Client: What surface does this minibinder cover on its target, a glyoxalase/bleomycin resistance protein/dioxygenase from Cyanophyceae?

The target is: MQLNSYLMFNGNCDAAFKFYEHCFGGKIVTRMTHQEAPSAENVPSNWQDKIMHICLDLGERLLMGSDSPPGYFESPQGFYVQISLDDPAEADRIFQALAENGTIRMPFEQTFWAFRFGMLVDQFGTPWMINCEKAV

The starting binder, of 67 residues, is: SNEELNRQARRYYSIFARGFKRLDDHEKDGSLSDAEVEANREAVREGWLRTIALAAILSERGVPVRL

Computed backbone of the complex, before any changes:
């Protein structure tokens, strides 16, 4: 069974995924704007550069997304995307990178279950949990 | 098949794109009735959702999305 996330944005999906590629490392393996679709001549010119579909390959998981058409966007609510890592240095780096211009909801600190745990909402509105436990 | 997935994605994208254009034109010129606006909003929603669902499956399979 494989679980992947599909994220929706309000016109800034391209910037968000370039940011996630920087934060996580991975590789954007699919990036399609409306301009690149042959039947896209009907899409308004100001929407041609918006993301129809984007996929960031993180190795074991995919992160995918698109820009919702005007009037269909809903702000992400009621969930967190959770990341678990074994390497404390990489977990620290990822948390700090994701938190840039975002909102920290729980500081990235030791808890009774984890060497580091934290929660944030990034600058694009995506809520994240970062969990780093020692391999036991 | 992957070819079938891509063919259906192109079909649904065309439905989405045509509805998007009609609604955009209506915002500028008021050309549609309320019923026509609602029909095109549903076409945009269904076309868009089905397009991204098929694109996600193609990405999971490691196959290029070709609209």
């Amino acid at each position: 069974m494989q679980l992947n996330s599909y994220l929706m944005f309000n016109g800034n999906c391209d910037a968000a995924f370039k940011f996630y590629e920087h934060c996580f490392g991975g590789k954007i393996v699919t990036r399609m704007t409306h301009q690149e679709a042959p039947s896209a001549e009907n899409v308004p010119s100001n929407w041609q550069d918006k993301i129809m579909h984007i996929c960031l390959d993180l190795g074991e998981r995919l992160l995918m997304g698109s820009d919702s058409p005007p009037g269909y966007f809903e702000s992400p609510q009621g969930f967190y995307v959770q990341i678990s890592l074994d390497d404390p240095a990489e977990a620290d780096r990822i948390f700090q990178a994701l938190a840039e211009n975002g909102t920290i909801r729980m500081p990235f600190e030791q808890t009774f279950w984890a060497f580091r745990f934290g929660m944030l909402v990034d600058q694009f509105g995506t809520p994240w949990m970062i969990n780093c436990e020692k391999a036991v | 098949s992957n070819e079938e997935l891509n063919r259906q994605a192109r079909r649904y994208y065309s439905i989405f794109a045509r509805g998007f254009k009609r609604l955009d034109d209506h915002e500028k010129d008021g050309s549609l009735s309320d019923a026509e606006v609602e029909a095109n909003r549903e076409a945009v929603r269904e076309g868009w959702l089905r397009t991204i669902a098929l694109a996600a499956i193609l990405s999971e399979r490691g196959v290029p999305v070709r609209l």

Consultant: It covers a stretch of sheet, including target Y6, M8, M52, H53 and M64, and the neighbouring loops and helical turns. The binder's first helix lies against target H34, V43, P44 and W47, while its second crosses the sheet and meets target P69 and Y72. Every structure here, and every gain, loss or lack of change, is computed rather than measured. Each step is made on the best design so far, the reference, and compared with it.

Client: What does A17→T/F20→W do?

Consultant: It is predicted to be helpful, and becomes the reference. Binder T17 rests against target V43, which alanine only grazes. W20 keeps phenylalanine's contacts with target V43, P44, W47 and P70 and adds P69. The larger ring may fill this nonpolar patch better, though either mutation could be responsible.

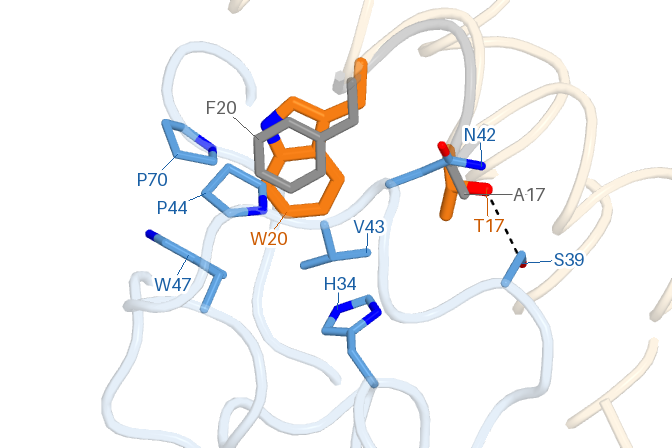
F20→W and A17→T near target V43, P44, W47 and P70, with old side chains gray, new ones orange and target residues blue. Throughout, dashed lines are the polar contacts of just the one model drawn; the text goes by what most predictions agree on, which may be fewer bonds.

Client: And F16→Y/W48→F/I57→R?

Consultant: This design is more likely to bind, by the model, so all three carry forward. Binder Y16 still touches target H34 and P69, now hydrogen bonds to H34, and reaches M52. F48 keeps target M8, S68 and P69, trading Y72 for M52 and D67. Binder position 57 has no lasting contact either way. The added hydroxyl and smaller ring plausibly fit better, but neither is tested alone.

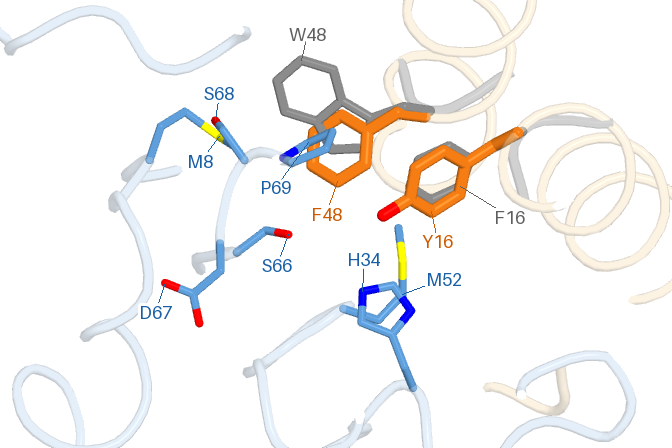
W48→F and F16→Y among target M8, H34, M52, D67 and P69.

Client: What about S59→T?

Consultant: The prediction is harmless, and the reference stays. Threonine preserves serine's hydrogen bond to target H53 and contact with C55. It also reaches target M64, with no evident benefit.

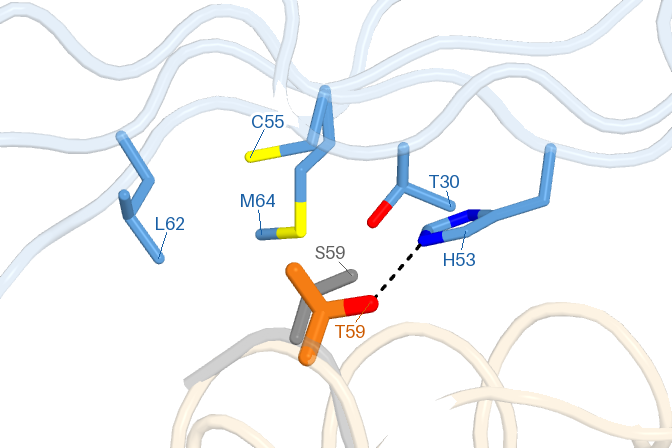
S59→T beside target H53, C55 and M64.

Client: How does I52→V/V65→S fare?

Consultant: By the model it is about as likely to bind, and is not kept. The shorter binder V52 holds target Y6 but loses M8, while binder position 65 shifts from target T30 to M32. A modest trim seems tolerable here.

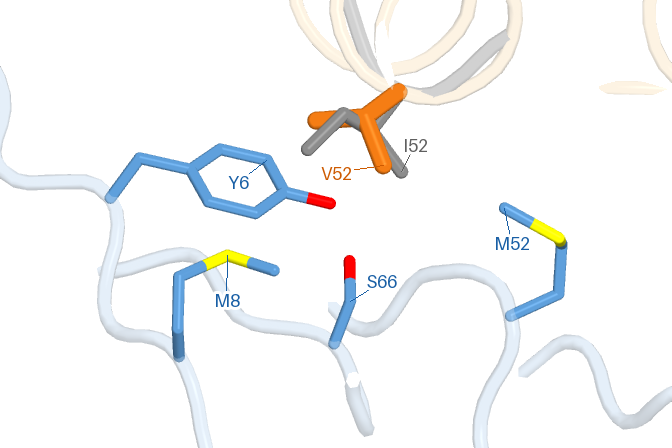
I52→V near target Y6 and M8.

Client: What happens with W20→F/F48→W/A53→I?

Consultant: That step is predicted to be harmful and is dropped. Binder F20 loses target V43 and P69. W48 gains a hydrogen bond to target S66 but loses D67, and binder position 53 has no stable contact before or after. Both rings revert to their starting forms, which suggests the reference pair fits better, although I53 may contribute.

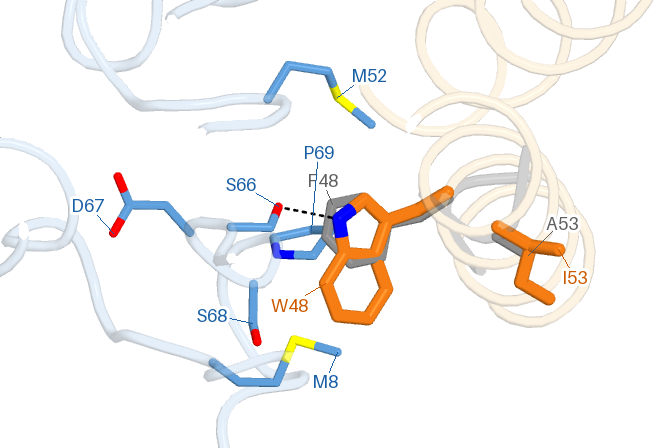
F48→W and A53→I, with target M8, M52, S66 and D67.

Client: And Y13→E/F48→M/I52→D?

Consultant: The model makes this less likely to bind, so the reference stands. Binder E13 gives up tyrosine's hydrogen bond to target H34 and bonds to S39 instead. M48 touches only target P69 and Y72. D52 hydrogen bonds to target Y6 and S66 but leaves M8. The new polar bonds probably fail to repay the lost packing and the cost of stripping water from charged groups.

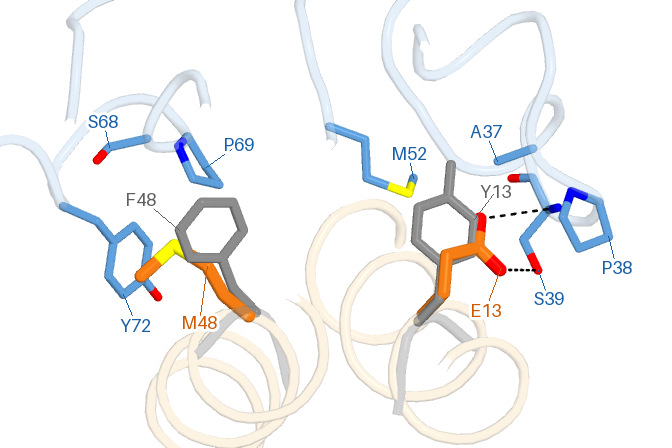
Y13→E and F48→M near target S39, M52, P69 and Y72.

Client: What does R66→Q do?

Consultant: It comes out as harmless in the prediction, and is not adopted. Neither side chain at this binder loop position steadily touches the target.

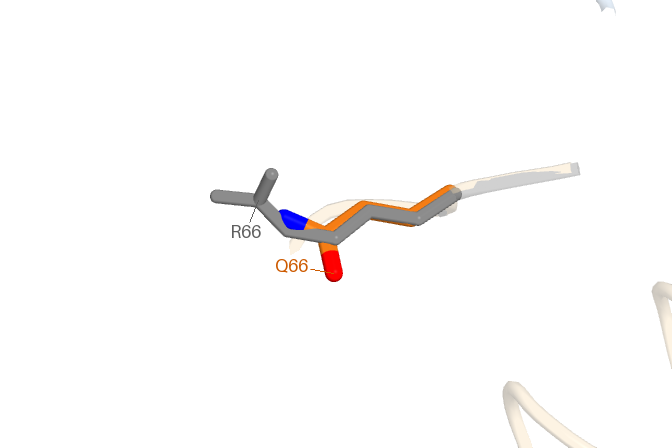
R66→Q, with no target residue close enough to draw.

Client: What of Y13→N/T17→E/L67→H?

Consultant: It is predicted to be very harmful and is discarded. Binder N13 only brushes target M52, whereas tyrosine also reaches H34, A37 and S39. H67 loses leucine's contact with target M52, and E17 stays against target V43, now placing a charge by a nonpolar side chain. Losing the tyrosine is a likely cause, but all three may matter.

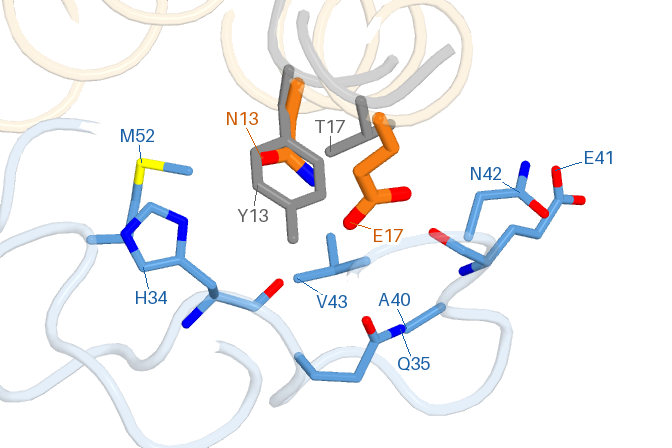
Y13→N and T17→E near target H34, V43 and M52.

Client: How about W20→I/S59→T?

Consultant: Binding is less likely, by the model, and the pair is set aside. Of the patch that tryptophan covers, binder I20 retains only target P44. T59 again bonds to target H53. Since S59→T alone is neutral, the loss points to removal of the broad ring.

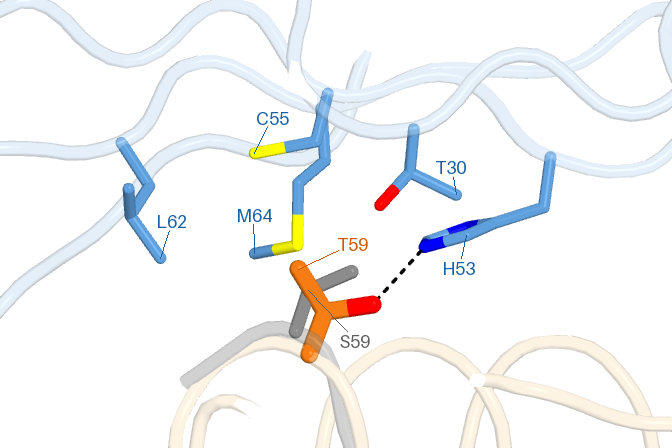
S59→T with target H53, C55 and M64.

Client: And V44→I?

Consultant: It is predicted to be harmless, leaving the reference as it is. Both side chains lie against target Y72 from the binder's second helix, so the extra carbon finds no new partner.

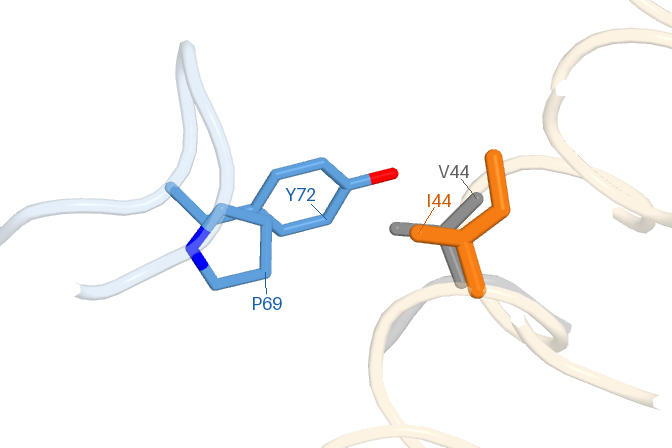
V44→I beside target P69 and Y72.

Client: What comes of Y13→V/A56→L?

Consultant: The prediction is harmful, so neither is kept. Binder V13 touches target P38 and M52 but loses H34, A37 and S39. L56 meets the same target Y6 and M64 as alanine. Lost reach at the first position or crowding at the second could explain it.

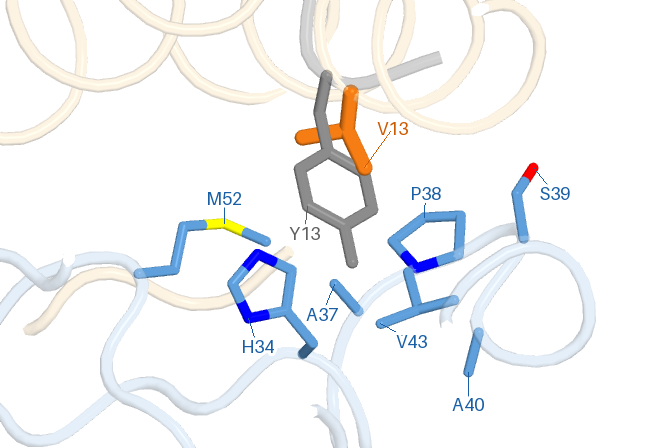
Y13→V near target H34, P38 and M52.

Client: What does A55→L do?

Consultant: The modelled chance of binding is about unchanged, and alanine stays. Binder L55 still leans on target H53 and adds a backbone hydrogen bond to it. There seems to be room for leucine, but no reward.

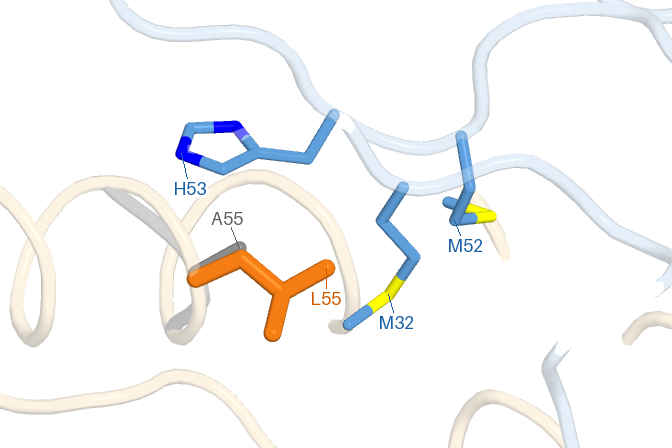
A55→L beside target M32, M52 and H53.

Client: And R18→H/R41→Q/V65→S?

Consultant: Together they are predicted to be harmless, and none carries forward. Binder H18 hydrogen bonds to target N42, which arginine scarcely reaches. Q41 keeps the backbone hydrogen bond to target Y72, a kind of bond that need not depend on the side chain. S65 again exchanges target T30 for M32.

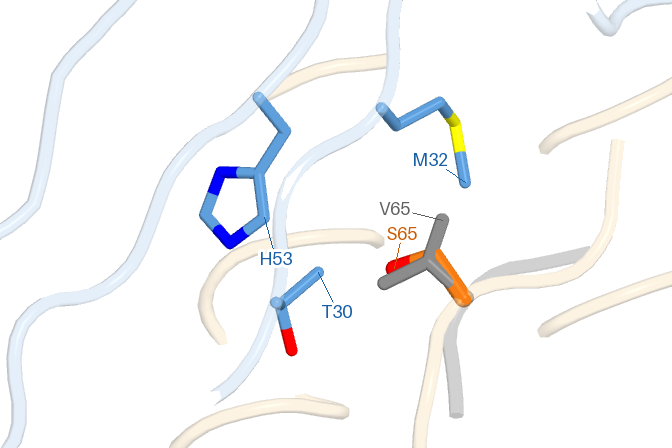
V65→S near target T30, M32 and H53.

Client: What about G62→R?

Consultant: This mutation is predicted to be helpful and gives the new reference. Glycine in this binder loop has no lasting target contact, whereas arginine forms a salt bridge with target D57. Binder E60 also gains a hydrogen bond to target N4, but that appears in neutral steps too, so the charge pair is the likelier explanation.

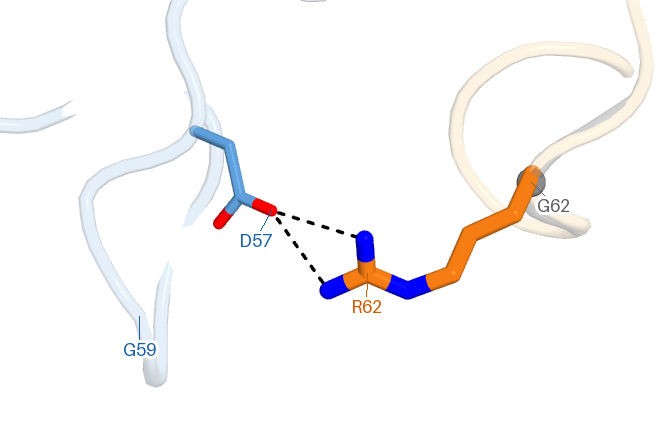
G62→R beside target D57 and G59.

Client: How does W20→N/E60→Y/V65→W fare?

Consultant: By the model it is far less likely to bind, and is dropped. The small, polar binder N20 leaves the whole nonpolar patch and merely skims target N42. Y60 swaps the bond to target N4 for contact with Q2, and W65 moves from target T30 to M32, M52 and H53. Those additions apparently cannot replace binder W20, though the mutations are not separated.

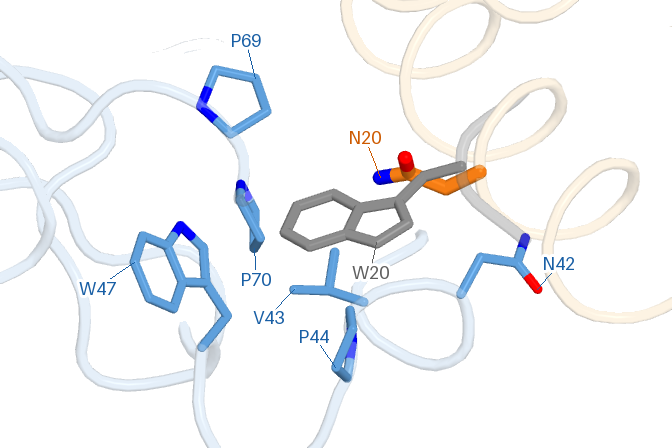
W20→N near target N42, V43, P44, W47 and P70.

Client: And R18→K/A56→I?

Consultant: This is predicted to be harmful, so the reference holds. Binder K18, like arginine, hardly meets target N42. I56 keeps alanine's partners, target Y6 and M64, while binder I52 loses target M8 and binder E60 loses target N4. Extra bulk may push the helix off the sheet, which would also fit the step containing A56→L.

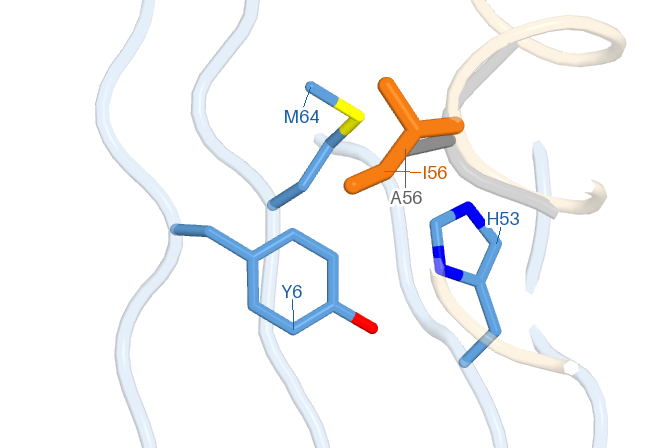
A56→I beside target Y6, H53 and M64.

Client: Which design is best overall?

Consultant: The one carrying F16→Y/A17→T/F20→W/W48→F/I57→R/G62→R, which by the model is far more likely to bind than the start and has a confidently predicted interface.

Its sequence is: SNEELNRQARRYYSIYTRGWKRLDDHEKDGSLSDAEVEANREAVREGFLRTIALAARLSERRVPVRL

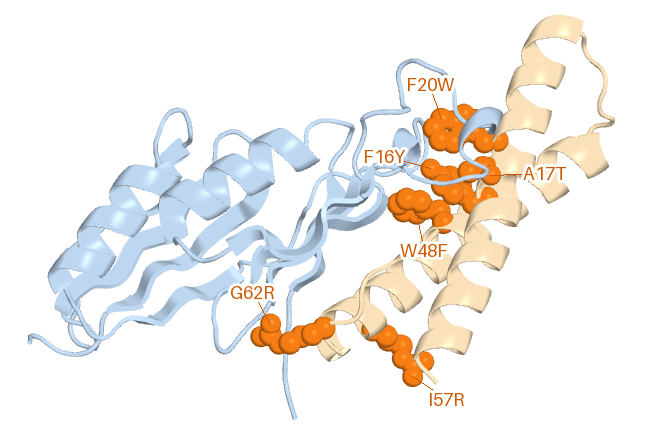
The whole final complex, with the target pale blue, the binder pale orange and side chains that differ from the start as orange spheres.

Client: So what does this target want from a binder?

Consultant: The predictions favor aromatic side chains along the binder's first helix: Y13 and Y16 against target H34 and M52, and W20 across target V43, P44, W47, P69 and P70. On the second helix they favor F48 against target M8 and P69, a nonpolar isoleucine or valine at binder 52, and a small alanine at binder 56. Serine or threonine at binder 59 supplies a hydrogen bond to target H53. In the loop, binder R62 pairs with target D57, the only gain traced to a single mutation.

They disfavor shrinking binder 13 or 20, enlarging 56 and putting a charge at 52, although each warning comes from combined mutations. Binder positions 18, 41, 44, 55, 65 and 66 each tolerate some change without predicted gain, so an added contact there is no reason to give up the aromatic packing.